Engineer: How does a nanobody grip a patch of greasy side chains, bordered by lysines and a strand whose backbone offers hydrogen bonds? That is the problem posed by this site on peptidase M22, a glycoprotease from Blattabacterium.

The target is: MSLILNLETSTKNCSVSIAKNGVCLTSVEECSKEYFHSKKLHTFIEYAIKISGIHIKDLKSICVSKGPGSYTSLRIGASTARGLCYALDIPLLSIDTLTIMSYKINIKKGVLISMIHAKSNFFYTSVFNESKEKLNPIQIIKLNDNFFKSLFSKYKKIYFIIGNILSSIDIDKKIFFYVVKNRFLYKNPSAIDMSLISYKEFRKKKFNNIERFIPFYL

The starting nanobody is: QVQLQESGGGLVQAGGSLRLSCAASGNGYRINNPGWYRQAPGKEREFVAGIVLGVIPKYADSVKGRFTISRDNAKNTVYLQMNSLKPEDTAVYYCAVGLLRRGNIEDNSFYWGQGTQVTVSS

The two are predicted to dock like this:
Amino acid sequence: MSLILNLETSTKNCSVSIAKNGVCLTSVEECSKEYFHSKKLHTFIEYAIKISGIHIKDLKSICVSKGPGSYTSLRIGASTARGLCYALDIPLLSIDTLTIMSYKINIKKGVLISMIHAKSNFFYTSVFNESKEKLNPIQIIKLNDNFFKSLFSKYKKIYFIIGNILSSIDIDKKIFFYVVKNRFLYKNPSAIDMSLISYKEFRKKKFNNIERFIPFYL
Amino acid sequence: QVQLQESGGGLVQAGGSLRLSCAASGNGYRINNPGWYRQAPGKEREFVAGIVLGVIPKYADSVKGRFTISRDNAKNTVYLQMNSLKPEDTAVYYCAVGLLRRGNIEDNSFYWGQGTQVTVSS
């Protein structure tokens, strides 16, 4: 039996979940115009524990998003997770943001392009198959006509999930042609999306070094 | 089974305003990535406005500053507010949407509305 607290703080969606054996018991989240501070995250953790009815000492691991995303918010999530792991003497897990987003959608055939806005028209991107296997490392791409043409020449059936659109966004209106005609979903990552994969990583014992853990930053 | 209902078109004097609506019906379908196109007689269908990446409104240069796209997720409806209308805005206006079945994009499809006539008299 595994009881895992998941923290997703890579975007303006502050998200916490508690999962038992890879199934979400409860989640607490809020997407706001401003980035949050550590008190908000701690409050959400308290609510999740209270609503789920579990005792905090029953937790077997803490799982945190390691980025890419907002550095300040990722640091808050990482510090909170490390502190809890130390206080409870339990292991730390971490999952990159693009992998977290890939668990929001199940596809039967084709590829899923998971994307997080970086700046201007640049996005962090990874490609996933039907089994959630990452087909390339995280890349930074320019979101334009050539990007879509390149993908369509390589893959027959493509799904897109995109999140974390920042105020620096600067894309061409021609992108609408591709977005409306193709399978695009805009969603921020959520701690609910971490439920199954944190369980899988826990079973594989893929724990992080609590003292040396630093979120991914570009 | 899924239907797009466009409304709000009609005859208006130059300088006037109209508000187009496009509502999606059908159990479990939600509008994803909505937009508007138009087609004048003898011309090809052209982009008017769209909400790109679900959050970013974009406009054709010919309508920028005069038209506003918006959406109401509770009513599963997208709107086009058209102000300061000109005779050259006369066309059939079509909503263009991706429809997402709740919780699953594998069965998404692109749909055109039936079109609504907008006529701007001088």
């Amino acid at each position: 039996m595994s009881l895992i607290l998941n923290l997703e703080t890579s975007t303006k969606n502050c998200s916490v979940s508690i999962a038992k054996n890879g199934v979400c018991l409860t989640s607490v989240e809020e997407c706001s115009k401003e980035y949050f501070h550590s008190k908000k995250l701690h409050t959400f953790i308290e609510y999740a524990i209270k609503i789920s009815g579990i005792h905090i000492k029953d937790l077997k691991s803490i799982c945190v998003s390691k980025g890419p995303g907002s550095y300040t918010s990722l640091r808050i999530g990482a510090s909170t997770a490390r502190g809890l792991c130390y206080a409870l003497d339990i292991p730390l897990l971490s999952i990159d943001t693009l992998t977290i987003m890939s668990y929001k959608i199940n596809i039967k055939k084709g590829v899923l392009i998971s994307m997080i806005h970086a700046k201007s028209n640049f996005f962090y991107t990874s490609v996933f198959n039907e089994s959630k296997e990452k087909l390339n490392p995280i890349q930074i791409i320019k979101l334009n006509d050539n990007f879509f043409k390149s993908l369509f020449s390589k893959y027959k059936k493509i799904y897109f999930i995109i999140g974390n659109i920042l105020s620096s966004i600067d894309i061409d209106k021609k992108i609408f042609f591709y977005v409306v005609k193709n399978r695009f979903l805009y969603k921020n990552p959520s701690a609910i999306d971490m439920s199954l994969i944190s369980y899988k990583e826990f079973r594989k014992k893929k724990f992080n070094n609590i003292e040396r853990f630093i979120p991914f930053y570009l | 089974q899924v239907q797009l209902q466009e409304s709000g078109g009609g005859l208006v004097q130059a300088g006037g305003s109209l508000r187009l609506s496009c509502a999606a019906s059908g159990n479990g379908y939600r509008i994803n990535n909505p937009g508007w196109y138009r087609q004048a007689p003898g011309k090809e269908r052209e982009f008017v406005a769209g909400i790109v990446l679900g959050v970013i409104p974009k406009y054709a240069d010919s309508v920028k500053g005069r038209f506003t796209i918006s959406r109401d997720n509770a009513k599963n409806t997208v709107y086009l507010q058209m102000n300061s209308l000109k005779p050259e805005d006369t066309a059939v206006y079509y909503c263009a949407v991706g429809l997402l079945r709740r919780g699953n994009i594998e069965d998404n499809s692109f749909y055109w509305g039936q079109g609504t006539q907008v006529t701007v008299s001088s």

Analyst: Every structure and outcome here is computed, with none measured. Numbering runs sequentially along each chain rather than by an antibody scheme. Mutations are always in the binder, and each mutant is compared with the template, the best design so far.

Engineer: Take Gly35→Arg/Ile56→Thr/Ile105→Val. Gly35 grazes target Phe176, Ile56 rests on target Ile165 and Ile169, and binder Ile105 meets target Ile105, Tyr159, Arg183 and Leu185. Is the change neutral for binding?

Analyst: No, it is predicted to be very detrimental. No reliable pose emerges, so the cause is uncertain. Arginine may crowd the interface while the smaller side chains give up hydrophobic contact.

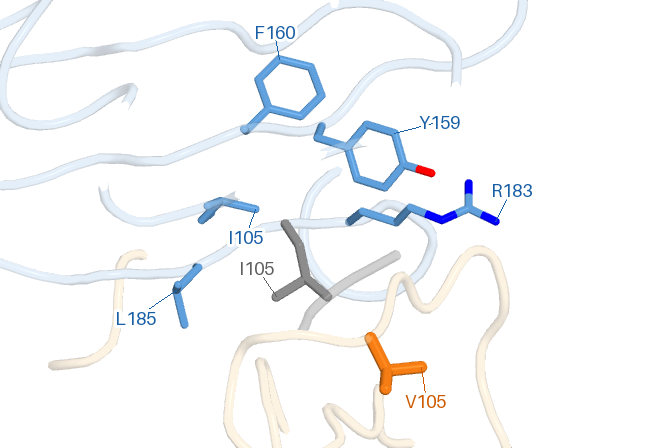
Ile105→Val overlaid on the template's pose, with the old side chain gray, the new orange, and target Ile105, Tyr159, Arg183 and Leu185 blue. Dashes in these pictures mark polar contacts in a single prediction; the text goes by what most predictions agree on, which may be fewer bonds.

Engineer: In Ile51→Leu/Ile56→Pro/Phe110→Val, Ile56 changes alongside Ile51, which skims target Phe176, and Phe110, which covers target Val180 and Lys181. Is this a stronger or weaker binder?

Analyst: Far weaker, by prediction, with no dependable placement. Proline might distort CDR2, but its effect can't be separated from the others.

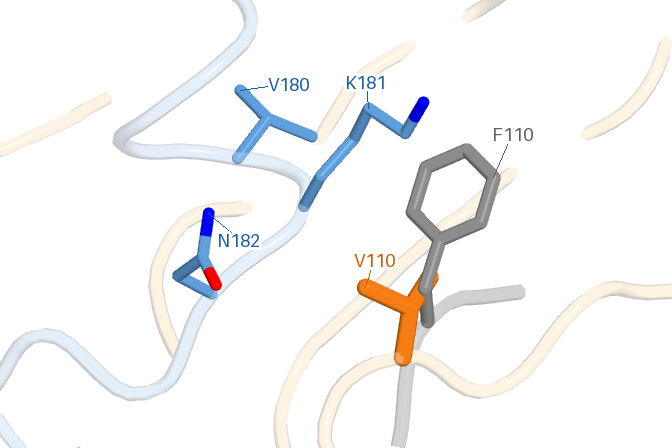
Phe110→Val beside target Val180, Lys181 and Asn182.

Engineer: For Gly98→Asn/Leu100→Ser/Asn108→Leu, Gly98 and Leu100 brush target Val180 and Leu185 respectively, while Asn108 lies against target Arg183. Does this weaken or strengthen the grip?

Analyst: It weakens the predicted grip. The pose is too uncertain for contacts to explain why.

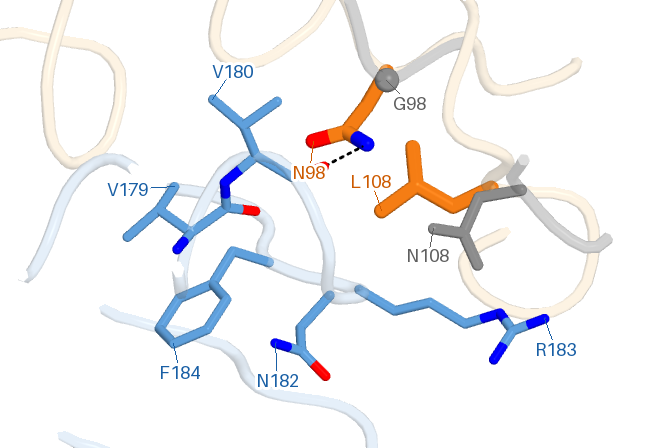
Asn108→Leu and Gly98→Asn with target Val180, Asn182 and Arg183.

Engineer: Consider Val52→Ile/Leu53→Phe/Lys58→Val. Val52 touches target Ile171, Ile175 and Phe176, and Leu53 touches target Leu143, Ile171 and Phe184. Lys58 lies against target Lys173 and hydrogen-bonds to target Ile171's backbone. Is binding better, or not?

Analyst: Better, as modelled, and this becomes the template. Phe53 keeps leucine's partners and adds target Ile162, Ile165, Val179 and Tyr186. Ile52 reaches target Val179, while Val58 gives up the hydrogen bond and meets target Phe176. The ring probably fills a hydrophobic hollow more fully, and removing a lysine beside another may ease repulsion, though no mutation is isolated.

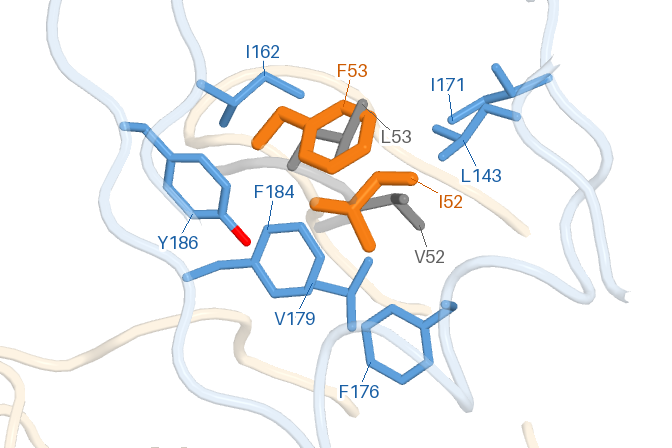
Leu53→Phe and Val52→Ile among target Leu143, Ile162, Phe176, Val179 and Phe184.

Engineer: Now apply Gly98→Asn/Leu100→Ser/Asn108→Leu to this template. Gly98 has no lasting contact, Leu100 brushes target Leu185, and Asn108 hydrogen-bonds to target Asn182's backbone. Is that neutral?

Analyst: Yes, about neutral in the prediction, so the template stays. Leu108 lies against target Arg183 and bonds to it through the binder's backbone, but binder Asp61 loses its salt bridge to target Lys173. Gains and losses may cancel. These same mutations hurt the starting design, so background appears to matter.

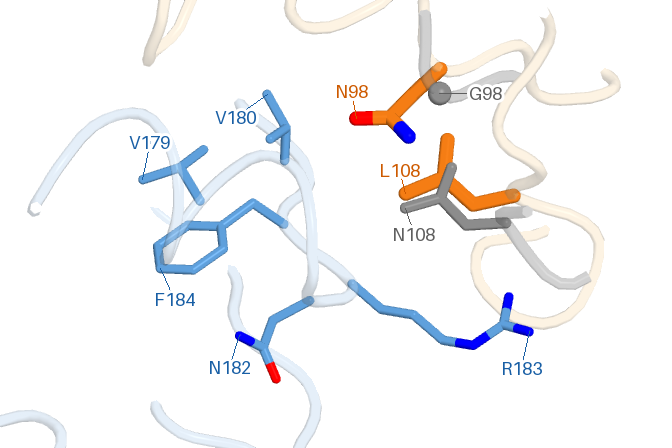
Asn108→Leu and Gly98→Asn near target Val179, Val180 and Arg183.

Engineer: With Phe53→Met/Ile105→Trp/Phe110→Met, Phe53 starts in its hollow, binder Ile105 against target Tyr159 and its neighbours, and Phe110 on target Val180. Stronger or weaker?

Analyst: Predicted to be much weaker. Met53 lacks the ring's contacts with target Ile165, Ile171 and Tyr186. Trp105 and Met110 keep their predecessors' partners, so poorer filling of the hollow is a plausible cause.

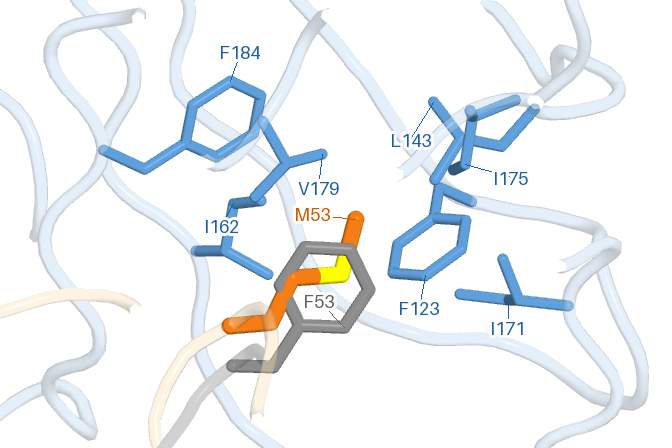
Phe53→Met among target Leu143, Ile162, Val179 and Phe184.

Engineer: In Asn32→Gln/Gly50→Arg/Ile56→Pro, Asn32 hydrogen-bonds to target Phe184's backbone, Gly50 skims target Phe176, and Ile56 covers target Ile165 and Ile169. Does the grip loosen or tighten?

Analyst: The computed grip loosens sharply, and no trustworthy pose remains. Arginine may not fit where glycine sits, and proline is again a suspect.

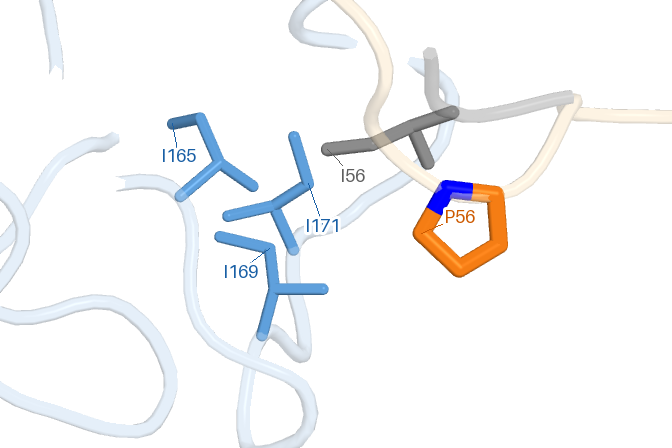
Ile56→Pro overlaid on the template's pose, with target Ile165, Ile169 and Ile171.

Engineer: What about Pro34→Ala/Gly98→Ala/Ser109→Glu? Pro34 grazes target Phe176, and the other two have no persistent contact. Does binding improve, or not?

Analyst: Predicted binding improves, and this is the new template. Ala98 settles against target Val180, Ala34 still grazes target Phe176, and Glu109 stays free. Binder Tyr37 also regains target Phe176. The added methyl at 98 may fill a small gap, although the gain belongs to the whole set.

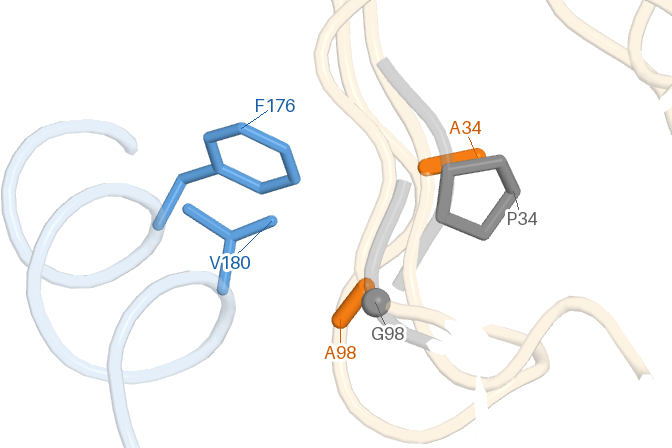
Pro34→Ala and Gly98→Ala with target Phe176 and Val180.

Engineer: Take Ala34→Val/Phe53→Tyr/Gly54→Ser. Phe53 occupies the hollow, while Ala34 and Gly54 lightly touch target Phe176 and Tyr186 respectively. Is this a neutral change?

Analyst: No, the model makes it highly detrimental. Tyr53 picks up target Ile169 but loses target Leu143 and Val179, and binder Ala98 leaves target Val180. A hydroxyl is costly to bury among hydrocarbons, which may displace the ring.

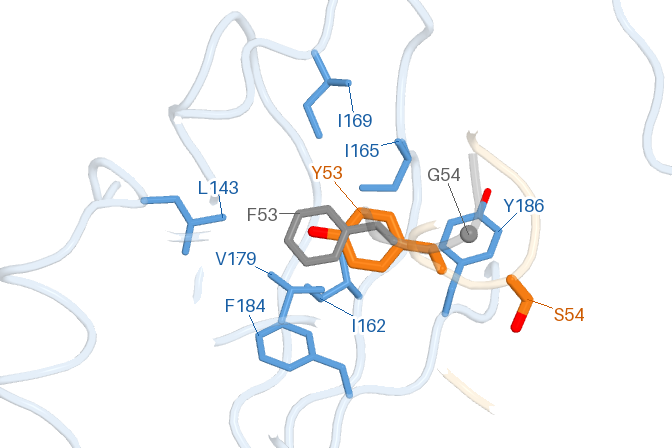
Phe53→Tyr and Gly54→Ser with target Leu143, Ile169, Val179 and Tyr186.

Engineer: For Asn33→Trp/Ile51→Trp/Ile52→Met, Asn33 contacts target Val179 and Val180, Ile51 skims target Phe176, and Ile52 meets target Ile171, Ile175, Phe176 and Val179. Is the mutant stronger or weaker?

Analyst: Far weaker, as computed. Trp33 reaches target Phe176, but Met52 loses target Ile171, and binder Phe53 loses target Ile165 and Tyr186. The extra bulk may push CDR2 out of position.

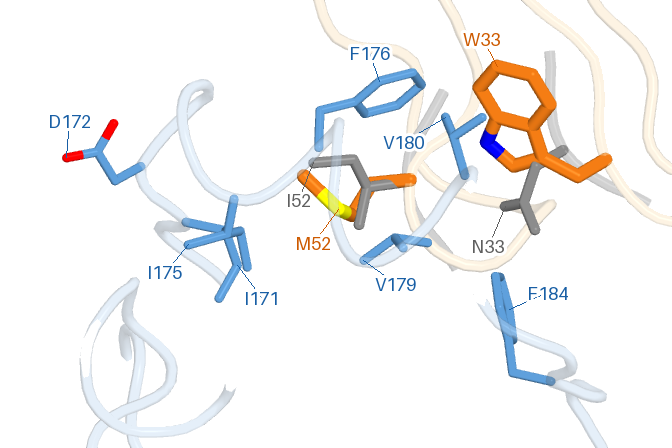
Ile52→Met and Asn33→Trp near target Ile171, Phe176 and Val180.

Engineer: Gly50→Thr/Phe53→His/Ile105→Tyr alters the glycine beside target Phe176, the ring in the hollow, and the isoleucine against target Tyr159 and Leu185. Does it weaken or strengthen the hold?

Analyst: It greatly weakens the expected hold, leaving no credible pose. Histidine may be too polar for the hollow, and either other mutation could cause crowding.

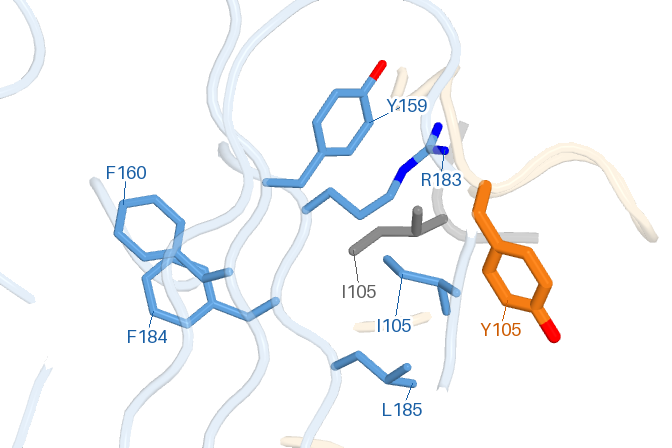
Binder Ile105→Tyr with target Ile105, Tyr159, Arg183 and Leu185.

Engineer: In Asn32→Phe/Ala34→Val/Gly35→Phe, Asn32 bonds to target Phe184's backbone, while Ala34 and Gly35 just reach target Phe176. Is binding better afterwards?

Analyst: No, it is predicted to be far worse, and the binder can't be placed reliably. Phenylalanine's side chain cannot make asparagine's hydrogen bond, and there may be little room at 34 and 35.

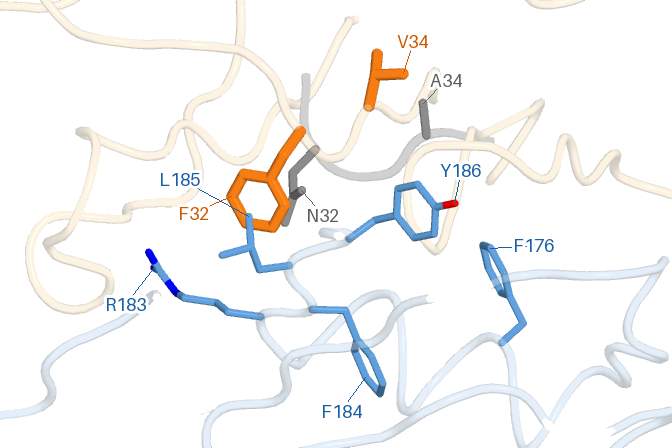
Asn32→Phe and Ala34→Val near target Phe176, Phe184 and Leu185.

Engineer: Gly35→Gln/Phe53→Thr/Ile105→Thr replaces residues facing target Phe176, the hollow and target Tyr159 respectively. Is it neutral?

Analyst: No, it is severely detrimental in the prediction. Without a convincing pose I can only infer that small, polar threonines leave both hydrophobic patches poorly covered.

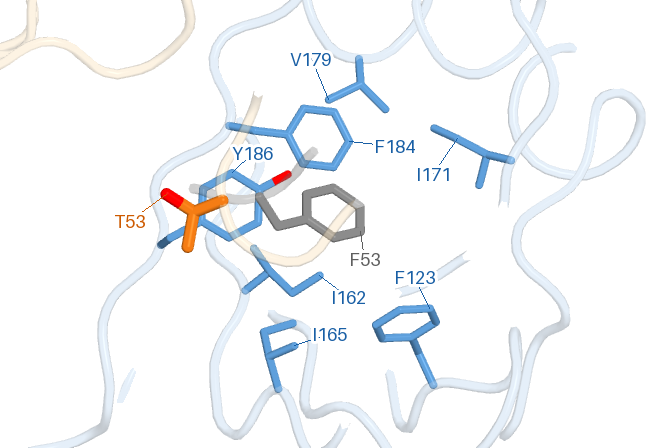
Phe53→Thr among target Ile162, Ile165, Val179 and Phe184.

Engineer: Consider Phe53→Leu/Asn108→Leu/Glu109→Ser. Phe53 fills the hollow, Asn108 touches target Arg183 and bonds to target Asn182's backbone, and Glu109 has no regular partner. Stronger or weaker than the template?

Analyst: Much weaker, as modelled. Leu53 retains only target Ile162, whereas Leu108 still touches target Arg183, without the bond, and Ser109 stays free. Losing the ring is the likeliest cause.

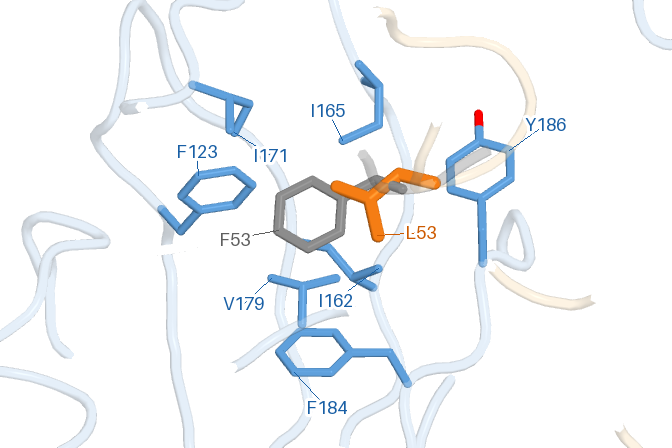
Phe53→Leu with target Ile162, Ile165, Val179 and Phe184.

Engineer: With Arg30→Ser/Val55→Gly/Asn108→Leu, Arg30 has no stable contact, Val55 brushes target Ile165, Leu166 and Ser167, and Asn108 engages target Asn182 and Arg183. Does the grip weaken or strengthen?

Analyst: The predicted grip strengthens, and this becomes the template. Leu108 rests on target Arg183, perhaps suiting its hydrocarbon stem, and binder Ile105 gains a backbone hydrogen bond to that residue. Ser30 and Gly55 make no lasting contact. Some packing is lost elsewhere, and Leu108 also appears in neutral and weaker mutants, so the contacts don't fully explain the gain.

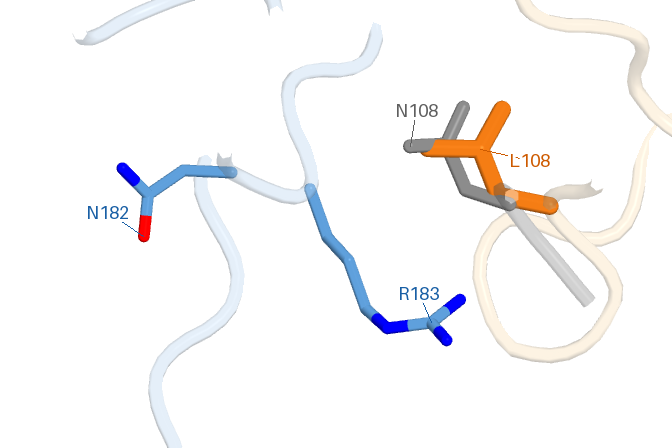
Asn108→Leu beside target Asn182 and Arg183.

Engineer: In Gly50→Trp/Phe53→Tyr/Asp107→Trp, Gly50 skims target Phe176, Phe53 sits in the hollow, and Asp107 grazes target Arg183. Is binding better, or not?

Analyst: It is computed to be far worse, with no settled pose. Tryptophan at 50 may clash, adding to the suspected cost of burying tyrosine's hydroxyl.

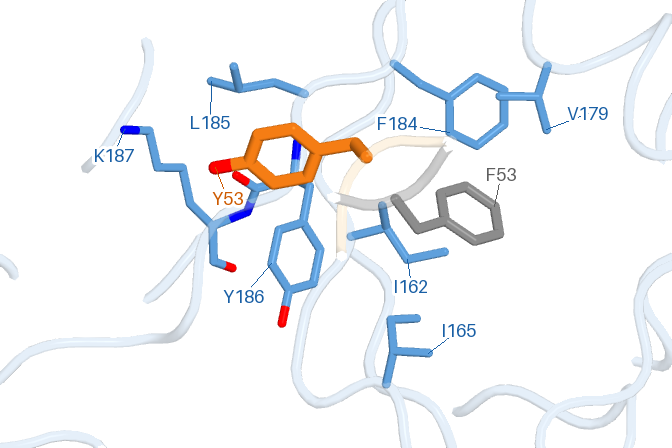
Phe53→Tyr overlaid on the template's pose, with target Ile162, Val179, Phe184 and Tyr186.

Engineer: For Asn32→Tyr/Leu100→Ser/Arg102→Asn, Asn32 bonds to target Phe184's backbone, Leu100 brushes target Leu185, and Arg102 has no consistent partner. Is this neutral for binding?

Analyst: No, the predicted harm is large. Yet Tyr32 hydrogen-bonds to the backbone of target Phe184 and Leu185, while Ser100 and Asn102 stay free. Binder Phe47 loses target Phe177 and binder Ile56 loses target Ile169, but other contacts form, so there is no clear explanation.

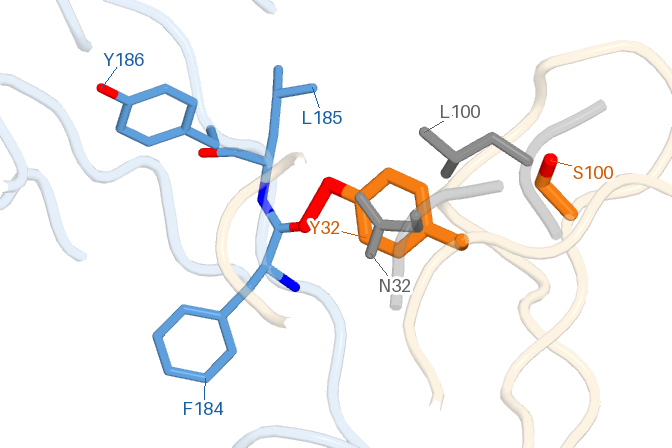
Asn32→Tyr and Leu100→Ser with target Phe184, Leu185 and Tyr186.

Engineer: Take Phe53→Tyr/Glu106→Arg/Leu108→Phe. Phe53 occupies the hollow, Glu106 touches target Tyr159 and hydrogen-bonds to target Lys108 and Arg183, and Leu108 rests on that arginine. Stronger or weaker?

Analyst: Far weaker by prediction, with no reliable pose. Tyrosine at 53 is again suspect, and reversing the charge at 106 may repel those basic target residues.

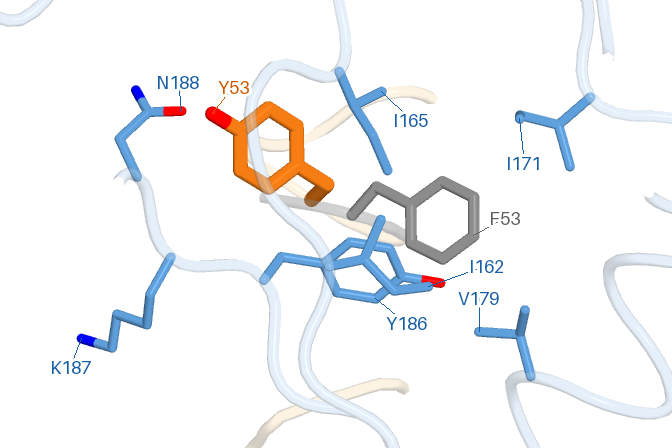
Phe53→Tyr near target Ile162, Ile165, Ile171 and Tyr186.

Engineer: Which design comes out best overall?

Analyst: The one carrying Val52→Ile/Leu53→Phe/Lys58→Val, Pro34→Ala/Gly98→Ala/Ser109→Glu and Arg30→Ser/Val55→Gly/Asn108→Leu. It is predicted to bind far better than the start, with a confidently modelled interface.

Its sequence is: QVQLQESGGGLVQAGGSLRLSCAASGNGYSINNAGWYRQAPGKEREFVAGIIFGGIPVYADSVKGRFTISRDNAKNTVYLQMNSLKPEDTAVYYCAVALLRRGNIEDLEFYWGQGTQVTVSS

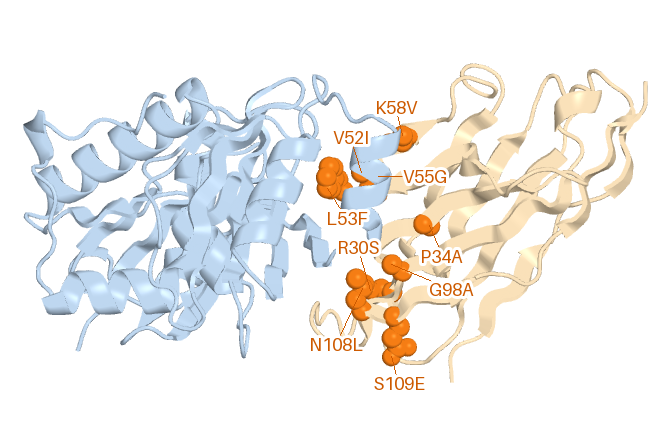
The whole final complex, with the target pale blue, the binder pale orange, and side chains that differ from the start as orange spheres.

Engineer: So what does this target want from a binder?

Analyst: The predictions favor a well-fitted hydrophobic CDR2, centred on Phe53 in the hollow lined by target Leu143, Ile162, Ile165, Ile171, Val179 and Phe184. Aliphatic Ile52 and Val58 join framework Phe47 around target Phe176, while Ile56 covers target Ile165 and Ile169.

In CDR3, they favor binder Ile105 against target Tyr159 and Leu185, and accept Leu108 along target Arg183. Polar groups suit places with backbone partners: Asn32 at target Phe184, and Glu106 at target Lys108.

They disfavor smaller or more polar replacements for Phe53, even tyrosine, along with larger residues at Gly35 and Gly50, proline or threonine at 56, bulk at 32 and 33, and arginine at 106. Every mutant replacing binder Ile105 also fares badly. Because the mutations all come in groups, each preference remains an inference.